The target is a TNase-like domain-containing protein from Abyssogena phaseoliformis symbiont OG214.

Target sequence: MQMRIAGIDTPEIRQKCSKTKFQVIDCGRLSKNYLKQTLQNLPGELLIEPIGIDHYNRVLVRVYKGGVNIGKLMVEVGMAFSYKDTYRKEEELAKEDKSGFWDFYTPPIEPYKWRKKYK

Starting minibinder: SPREVYREIKRAIREKGLRSGERFLELIELILNSSISGKEKARILLFFFNAAPKKVRELIGPLFRKLQDVLRQ

Structure prediction before any mutation:
């Protein structure tokens, strides 16, 4: 069973970005590793709340750790994009403040655009 | 005390009007209120600080180091 955090879109596992002018990295792995570490580091209970199934038969979930909405946090810290308007305000603020990969020389492009080009 | 340093950090962020710093303040409060050791609090807060917005990190760097030192005592 595959799960997808509702309201966010993260760079694909093979999606690259340029952290510096001379350093290309795997932004999908960066985001995935940040999510894992966040869940490991936050105190409190893990709550996984199923809310539906997407087009690819993945279970859409809201994830909370110690009461913190993890999807919202990922967008706020610049490790995920908002899916449509769900966290649009948070994404805009993260860009303005150069949070996470928004501080990179070349941030990742929107994952849905990347998928259209490279799928 | 860690709470006194936290209040200084909160004041600095809010006086500067850095809305993106509010999430980091919430994380500090959540972690300070937890029952884990001061050394673990310091480690976890460093993890979140390194992902905090650049403007926040630059504004509160010295105060955050003070918070780290107090937590490790």
């Amino acid at each position: 069973m595959q799960m997808r955090i509702a309201g966010i879109d993260t760079p694909e596992i093979r999606q690259k970005c340029s952290k510096t002018k001379f350093q290309v990295i795997d932004c999908g792995r960066l985001s995935k590793n940040y999510l894992k570490q966040t869940l490991q580091n936050l105190p409190g209970e893990l709550l996984i709340e199923p809310i539906g199934i997407d087009h690819y038969n993945r279970v859409l979930v809201r994830v909370y750790k110690g009461g913190v909405n993890i999807g919202k946090l990922m967008v706020e810290v610049g490790m995920a994009f908002s899916y449509k308007d769900t966290y649009r305000k948070e994404e805009e603020l993260a860009k303005e403040d150069k949070s996470g990969f928004w501080d990179f020389y070349t941030p990742p492009i929107e994952p849905y655009k990347w998928r259209k080009k490279y799928k | 005390s860690p709470r006194e340093v936290y209040r200084e950090i909160k004041r600095a962020i809010r006086e500067k009007g850095l809305r993106s710093g509010e999430r980091f303040l919430e994380l500090i409060e959540l972690i300070l209120n937890s029952s884990i050791s001061g050394k673990e609090k310091a480690r976890i807060l460093l993890f979140f600080f390194n992902a905090a917005p650049k403007k926040v990190r630059e504004l509160i760097g010295p105060l955050f180091r003070k918070l780290q030192d107090v937590l490790r005592q």

Every structure and outcome described here is a computational prediction, not a measurement.

## Mutant 1: L25I, E26Q

The binder's Leu25 and Glu26 sit in helix 2, and neither has a steady target contact. Against the starting design, L25I with E26Q is predicted to give a better binder, and it becomes the best design so far.

The new residues also stay clear of the target, while the binder's Arg23 stops packing on target Glu76 but keeps their salt bridge. The contacts don't explain the gain.

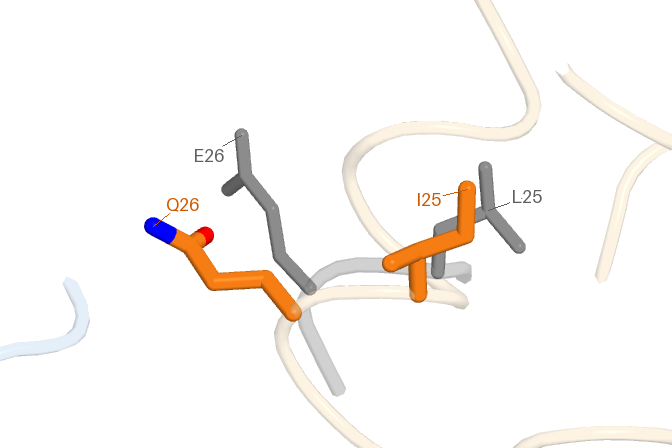
L25I and E26Q, with old side chains in gray and new ones in orange; target residues, blue in these close-ups, are too distant to appear here. Each close-up shows one of several predicted models, with close polar atoms joined by dashes; the text goes by what most predictions agree on, which may be fewer bonds.

## Mutant 2: S20I, I31F

In helix 2, Ser20 packs on target Leu93 and hydrogen-bonds to Asp97, while Ile31 rests on target Pro43. In this model, the mutant appears far worse at binding and is dropped.

It has no reliable placement on the target. Both side chains grow, so crowding is a plausible cause.

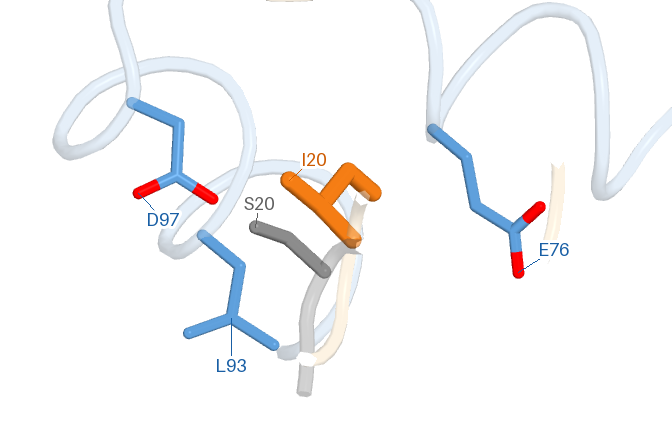
S20I with target Glu76, Leu93 and Asp97.

## Mutant 3: L27F, L30F, I31V

Further along helix 2, Leu27 grazes the target's Leu42, Val68 and Leu73, and Leu30 and Ile31 lie against its Pro43. My guess from the prediction is that these mutations greatly weaken binding, so none is kept.

No convincing complex emerges. Two new aromatic rings may be more than this face can hold.

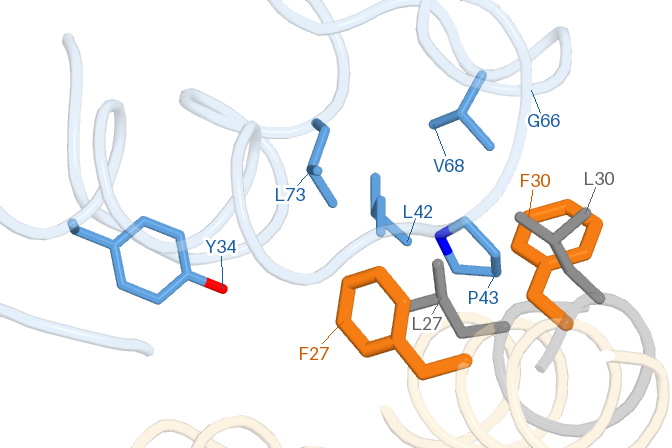
L30F and L27F near target Leu42, Pro43, Val68 and Leu73.

## Mutant 4: L27E, R43V, A51N

Leu27 changes again, along with two helix 3 residues: Arg43, which hydrogen-bonds to target Asn41, and Ala51, which packs on target Tyr34 and Val77. Predicted binding strength seems far lower than for the best design so far, which stays.

The binder's position becomes uncertain. Valine cannot make the side-chain hydrogen bond, and the other two mutations put polar groups beside greasy surfaces. Any of these could hurt.

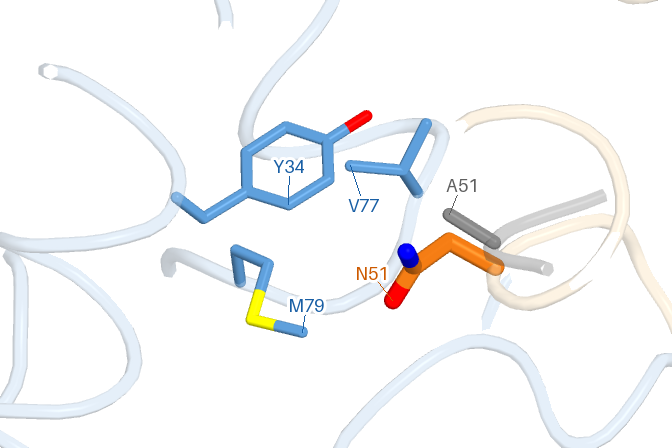
A51N with target Tyr34, Val77 and Met79.

## Mutant 5: S20T, R23N, P53M

The binder's Ser20 and loop residue Pro53 both contact target Asp97. Arg23 packs on target Leu73 and forms a salt bridge with Glu76, despite the like charge of nearby Lys72. The predicted call is much worse, and the mutant is discarded.

Thr20 packs on Leu93 without bonding to Asp97, Met53 touches both, and Asn23 makes only a hydrogen bond to Glu76. Losing arginine's charge and reach is a likely cost, though it isn't tested alone.

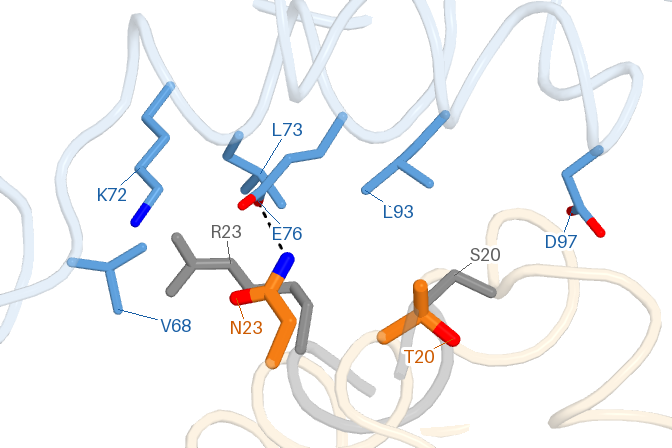
R23N and S20T near target Leu73, Glu76, Leu93 and Asp97.

## Mutant 6: R43K, L45V

In helix 3, Arg43 hydrogen-bonds to target Asn41, while Leu45 has no lasting target contact. Against the best design so far, this pair is predicted to give a poorer binder and is left behind.

Neither new residue holds on to the target. Lysine keeps the charge, which suggests that arginine's longer, forked tip matters, although valine's weaker taste for helices could also contribute.

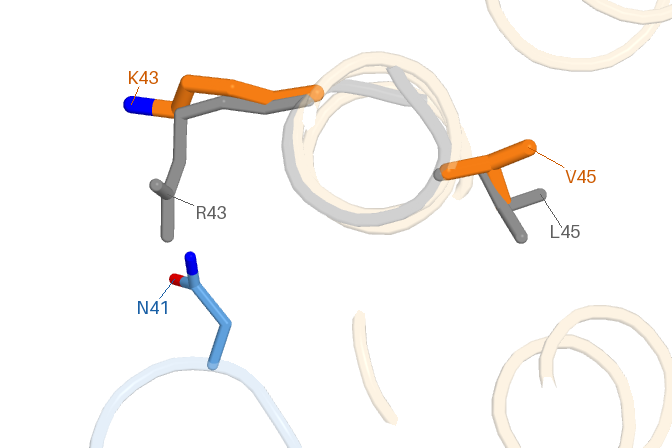
R43K and L45V with target Asn41.

## Mutant 7: S20N, L27P, F47P

Alongside Ser20 and Leu27 in helix 2, this mutant changes Phe47, whose ring extends from helix 3 across the target's Tyr34, Gln37, Thr38 and Asn41. In this model, it appears far worse at binding and is rejected.

The model cannot settle on a bound arrangement. Proline interrupts a helix's backbone hydrogen bonds, so both binding helices probably suffer, on top of losing the ring.

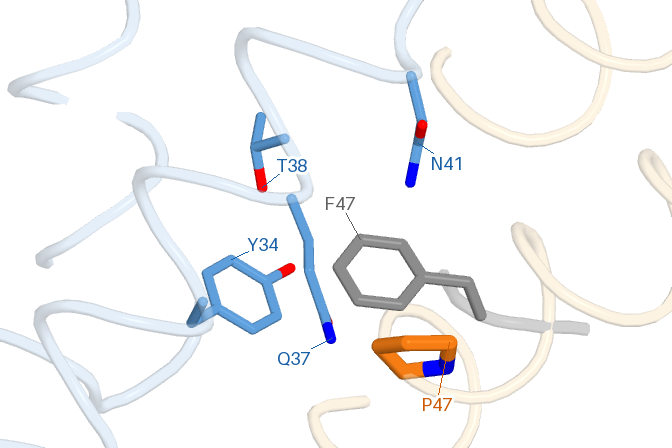
F47P with target Tyr34, Gln37, Thr38 and Asn41.

## Mutant 8: L27A, F48M, K54L

Leu27 lightly touches the target's greasy patch, Phe48 in helix 3 packs on target Thr38 and Leu42, and Lys54 in helix 4 brushes target Asp97. I read the prediction as a large loss of binding, so the best design so far stands.

There is no trustworthy pose. Shrinking both residues beside Leu42 may leave that patch poorly covered.

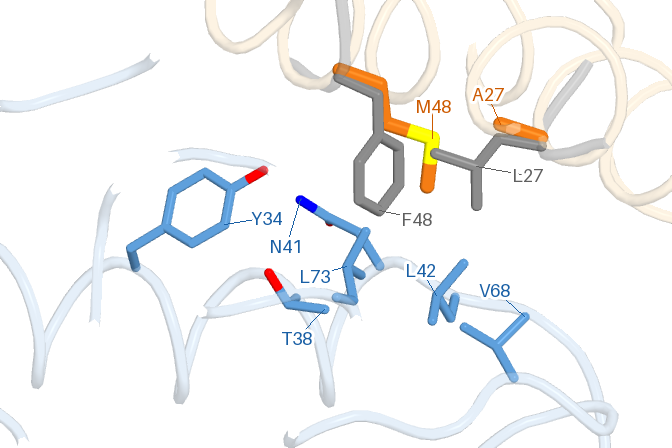
F48M and L27A, overlaid on the earlier design's pose, near target Thr38, Leu42, Val68 and Leu73.

## Mutant 9: S20T, I44E, F48M

Ser20 and Phe48 change again, joined by Ile44, which packs on target Asn41 from helix 3. Modelled binding seems far weaker than for the best design so far, and nothing carries forward.

The new residues keep the old partners, and the binder's Lys54 gains a salt bridge to target Asp103. However, Arg43 loses its bond to Asn41, and Pro53 leaves Asp97. A charge at 44 and a flexible chain at 48 may seat helix 3 less well.

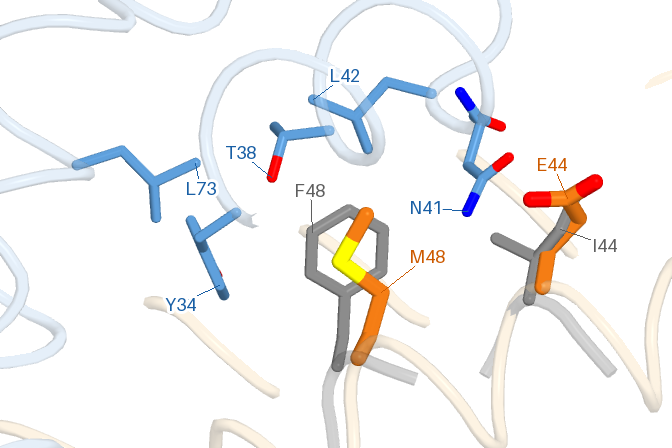
F48M and I44E near target Thr38, Asn41 and Leu42.

## Mutant 10: I31V, R72S

The binder's Ile31 lies on target Pro43, while its Arg72 in helix 4 has no steady contact. The predicted call is no real difference, so neither mutation is adopted.

Val31 still packs on Pro43, and Ser72 stays off the interface. A smaller branched side chain seems sufficient at 31.

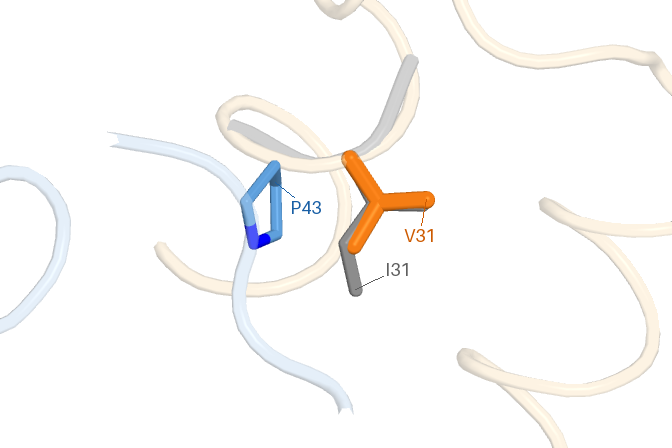
I31V with target Pro43.

## Mutant 11: S34P, I44M

Ser34, in a binder loop, touches target Pro43, and Ile44 touches target Asn41. The pair is predicted to leave binding about unchanged, and the best design so far stays.

Both contacts survive, and the binder's Phe48 now also reaches Asn41. These positions appear to allow some variety.

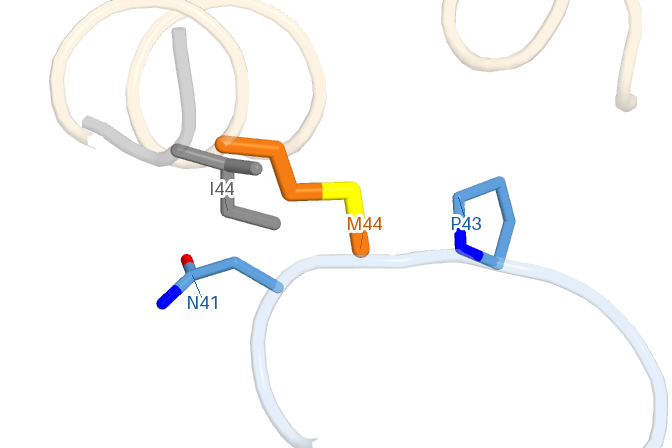
I44M with target Asn41 and Pro43.

## Mutant 12: R23E, F48R

Arg23 pairs with target Glu76, and Phe48 covers target Thr38 and Leu42. In this model, the mutant appears much worse at binding and goes no further.

No dependable complex forms. Glu23 would face another acid and Arg48 would bring charge to a greasy contact, so either could be responsible.

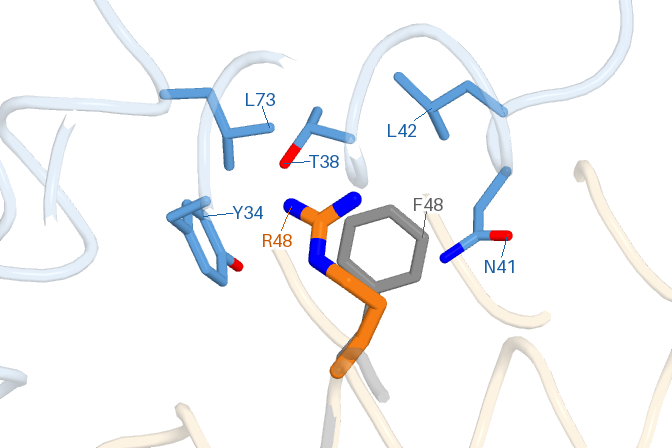
F48R, overlaid on the earlier design's pose, near target Thr38, Asn41 and Leu42.

## Mutant 13: L27I, I31V, L59T

Leu27 only skims target Leu42, Val68 and Leu73, Ile31 meets target Pro43, and Leu59 in helix 4 has no steady contact. Going by the prediction, these mutations strengthen binding, and all three enter the best design so far.

Ile27 now packs properly on Leu42, Val31 keeps Pro43, and Thr59 stays off the target. The binder's Leu30 gains Gly66 and its Phe48 gains Asn41, though Ser20 leaves Leu93. Since I31V made little difference in mutant 10, a better fit at 27 is a plausible explanation, but it isn't isolated.

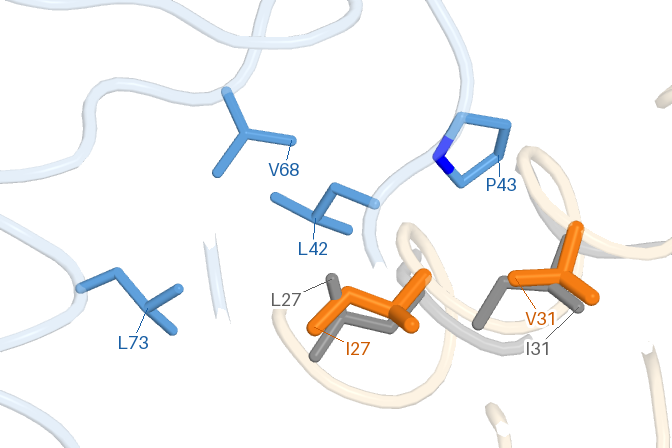
L27I and I31V with target Leu42, Pro43, Val68 and Leu73.

## Mutant 14: S20T, K39R, A51G

Ser20 hydrogen-bonds to target Asp97. In helix 3, Lys39 has no steady contact, and Ala51 packs on target Tyr34 and Val77. Predicted binding seems level with the best design so far, which is retained.

Thr20 trades the hydrogen bond for packing on Leu93, Arg39 finds no partner, and Gly51 keeps only faint contact. Neither the bond nor alanine's methyl group looks essential.

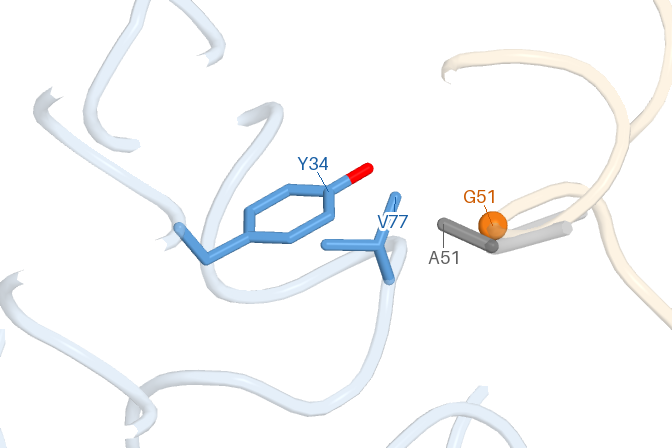
A51G with target Tyr34 and Val77.

## Mutant 15: S20T, S34A

These serines contact target Asp97 and Pro43, respectively. The predicted call is essentially a tie, and both serines stay.

Thr20 again shifts to Leu93, while Ala34 keeps Pro43. With S20T tolerated twice, the losses in mutants 5 and 9 more likely come from their other mutations.

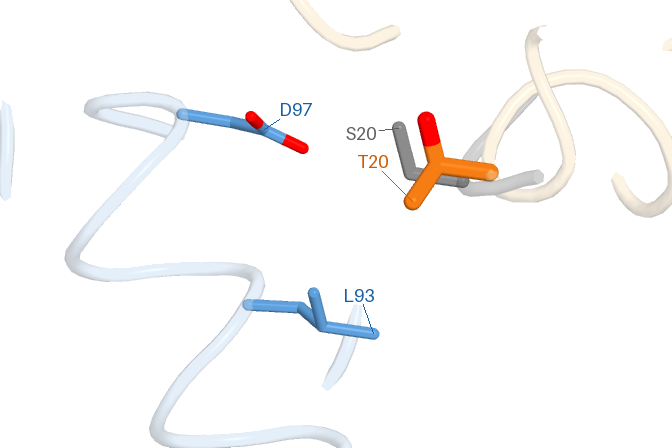
S20T with target Leu93 and Asp97.

## Mutant 16: S35N, A51G, A52L

The binder's loop residues Ser35 and Ala52 have no steady contacts, while Ala51 touches target Tyr34 and Val77. Together, the mutations are predicted to make a better binder, which becomes the best design so far.

Asn35 and Leu52 stay off the target, Gly51 just brushes Tyr34, and Ser20 adds packing on Asp97. The contacts explain little, and A51G brought no gain in mutant 14. The loops may be subtly repositioning the helices.

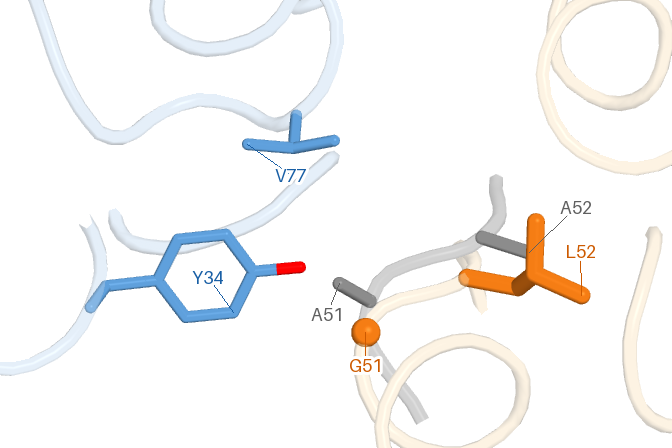
A51G and A52L with target Tyr34 and Val77.

## Mutant 17: N35D, E58R, Q68I

The binder's Asn35 sits in a loop and its Glu58 and Gln68 in helix 4, all without steady target contacts. In this model, the mutant appears no better or worse at binding and is not taken up.

The replacements make no steady contacts either. The binder's Lys54 and Lys55 gain salt bridges to target Asp103 and Asp97, respectively, but such pairs may be worth little when water competes for them.

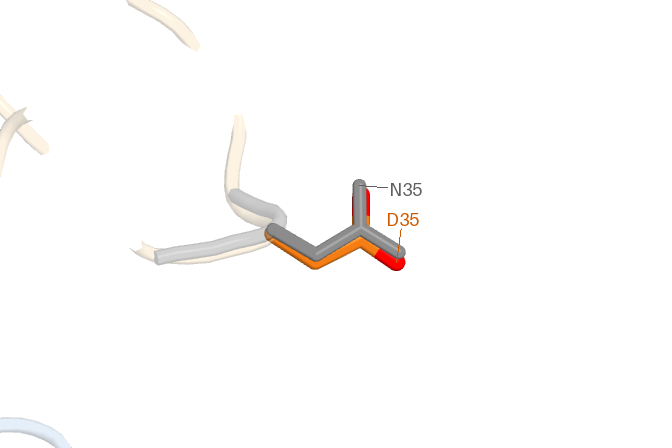
N35D, with no target residue near enough to draw.

## Mutant 18: R19G, I44V, F47M

Arg19 in helix 2 packs on target Leu93, Ile44 meets target Asn41, and Phe47 spans target Tyr34, Gln37, Thr38 and Asn41. My reading of the prediction is that binding weakens, so the mutant is set aside.

Gly19 hardly reaches Leu93, and Val44 keeps Asn41, although Phe48 loses it. Met47 holds Gln37 and Asn41 but gives up Tyr34 and Thr38. Thinner packing at both 19 and 47 probably contributes.

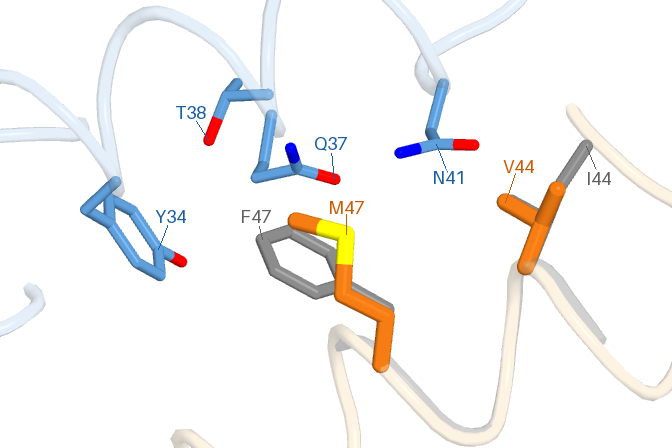
F47M and I44V with target Tyr34, Gln37, Thr38 and Asn41.

## Mutant 19: V31M, F47V, P53Y

Val31 rests on target Pro43, Phe47 lies along the target helix from Tyr34 to Asn41, and Pro53 touches target Asp97. Computed binding seems far weaker than for the best design so far, which holds its place.

The binder has no credible placement. Valine probably cannot cover what the ring did, and the larger residues at 31 and 53 may crowd their neighbors.

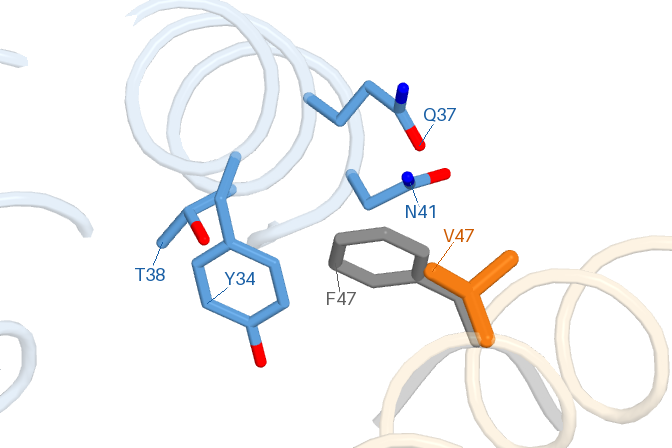
F47V, overlaid on the earlier design's pose, with target Tyr34, Gln37, Thr38 and Asn41.

## What this target wants

The best design overall is mutant 16, carrying L25I, E26Q, L27I, I31V, S35N, A51G, A52L and L59T. It is predicted to bind far better than the start, with a confidently modelled interface.

Final sequence: SPREVYREIKRAIREKGLRSGERFIQIIELVLNSNISGKEKARILLFFFNGLPKKVRETIGPLFRKLQDVLRQ

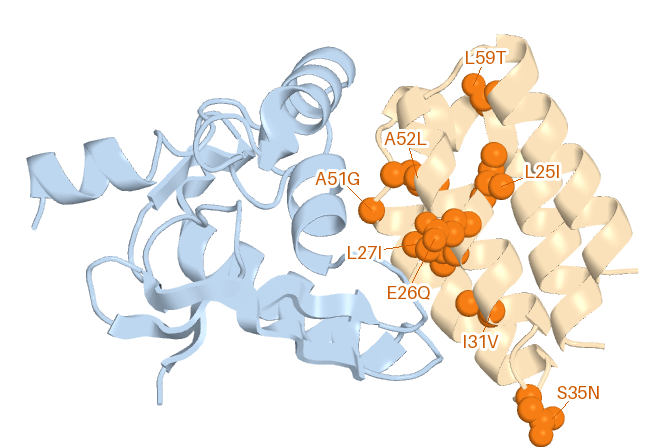
The final complex, with the target pale blue, the binder pale orange and side chains that differ from the start as orange spheres.

The predictions favor a nonpolar core shared by the binder's helices 2 and 3. Phe47 covers the target helix from Tyr34 to Asn41, and Phe48 covers Thr38, Asn41 and Leu42. Every mutant replacing either ring fares worse, though always alongside other mutations. Medium-sized aliphatic residues suit the rest: isoleucine at 27 against Leu42, leucine at 30 and valine or isoleucine at 31 against Pro43, and isoleucine or methionine at 44 against Asn41.

Around that core, the predictions favor Arg23 for target Glu76 and Arg43 for target Asn41. Arg19 packs on target Leu93 and Pro53 on Asp97, though their individual worth is unclear. Small residues suffice at 20, 34 and 51.

They argue against charges in the core, extra aromatic bulk at 27, 30 or 31, and prolines within the binding helices. Additional salt bridges at the edge bring no evident benefit, while mutations away from the interface are worth exploring, since every predicted gain includes some.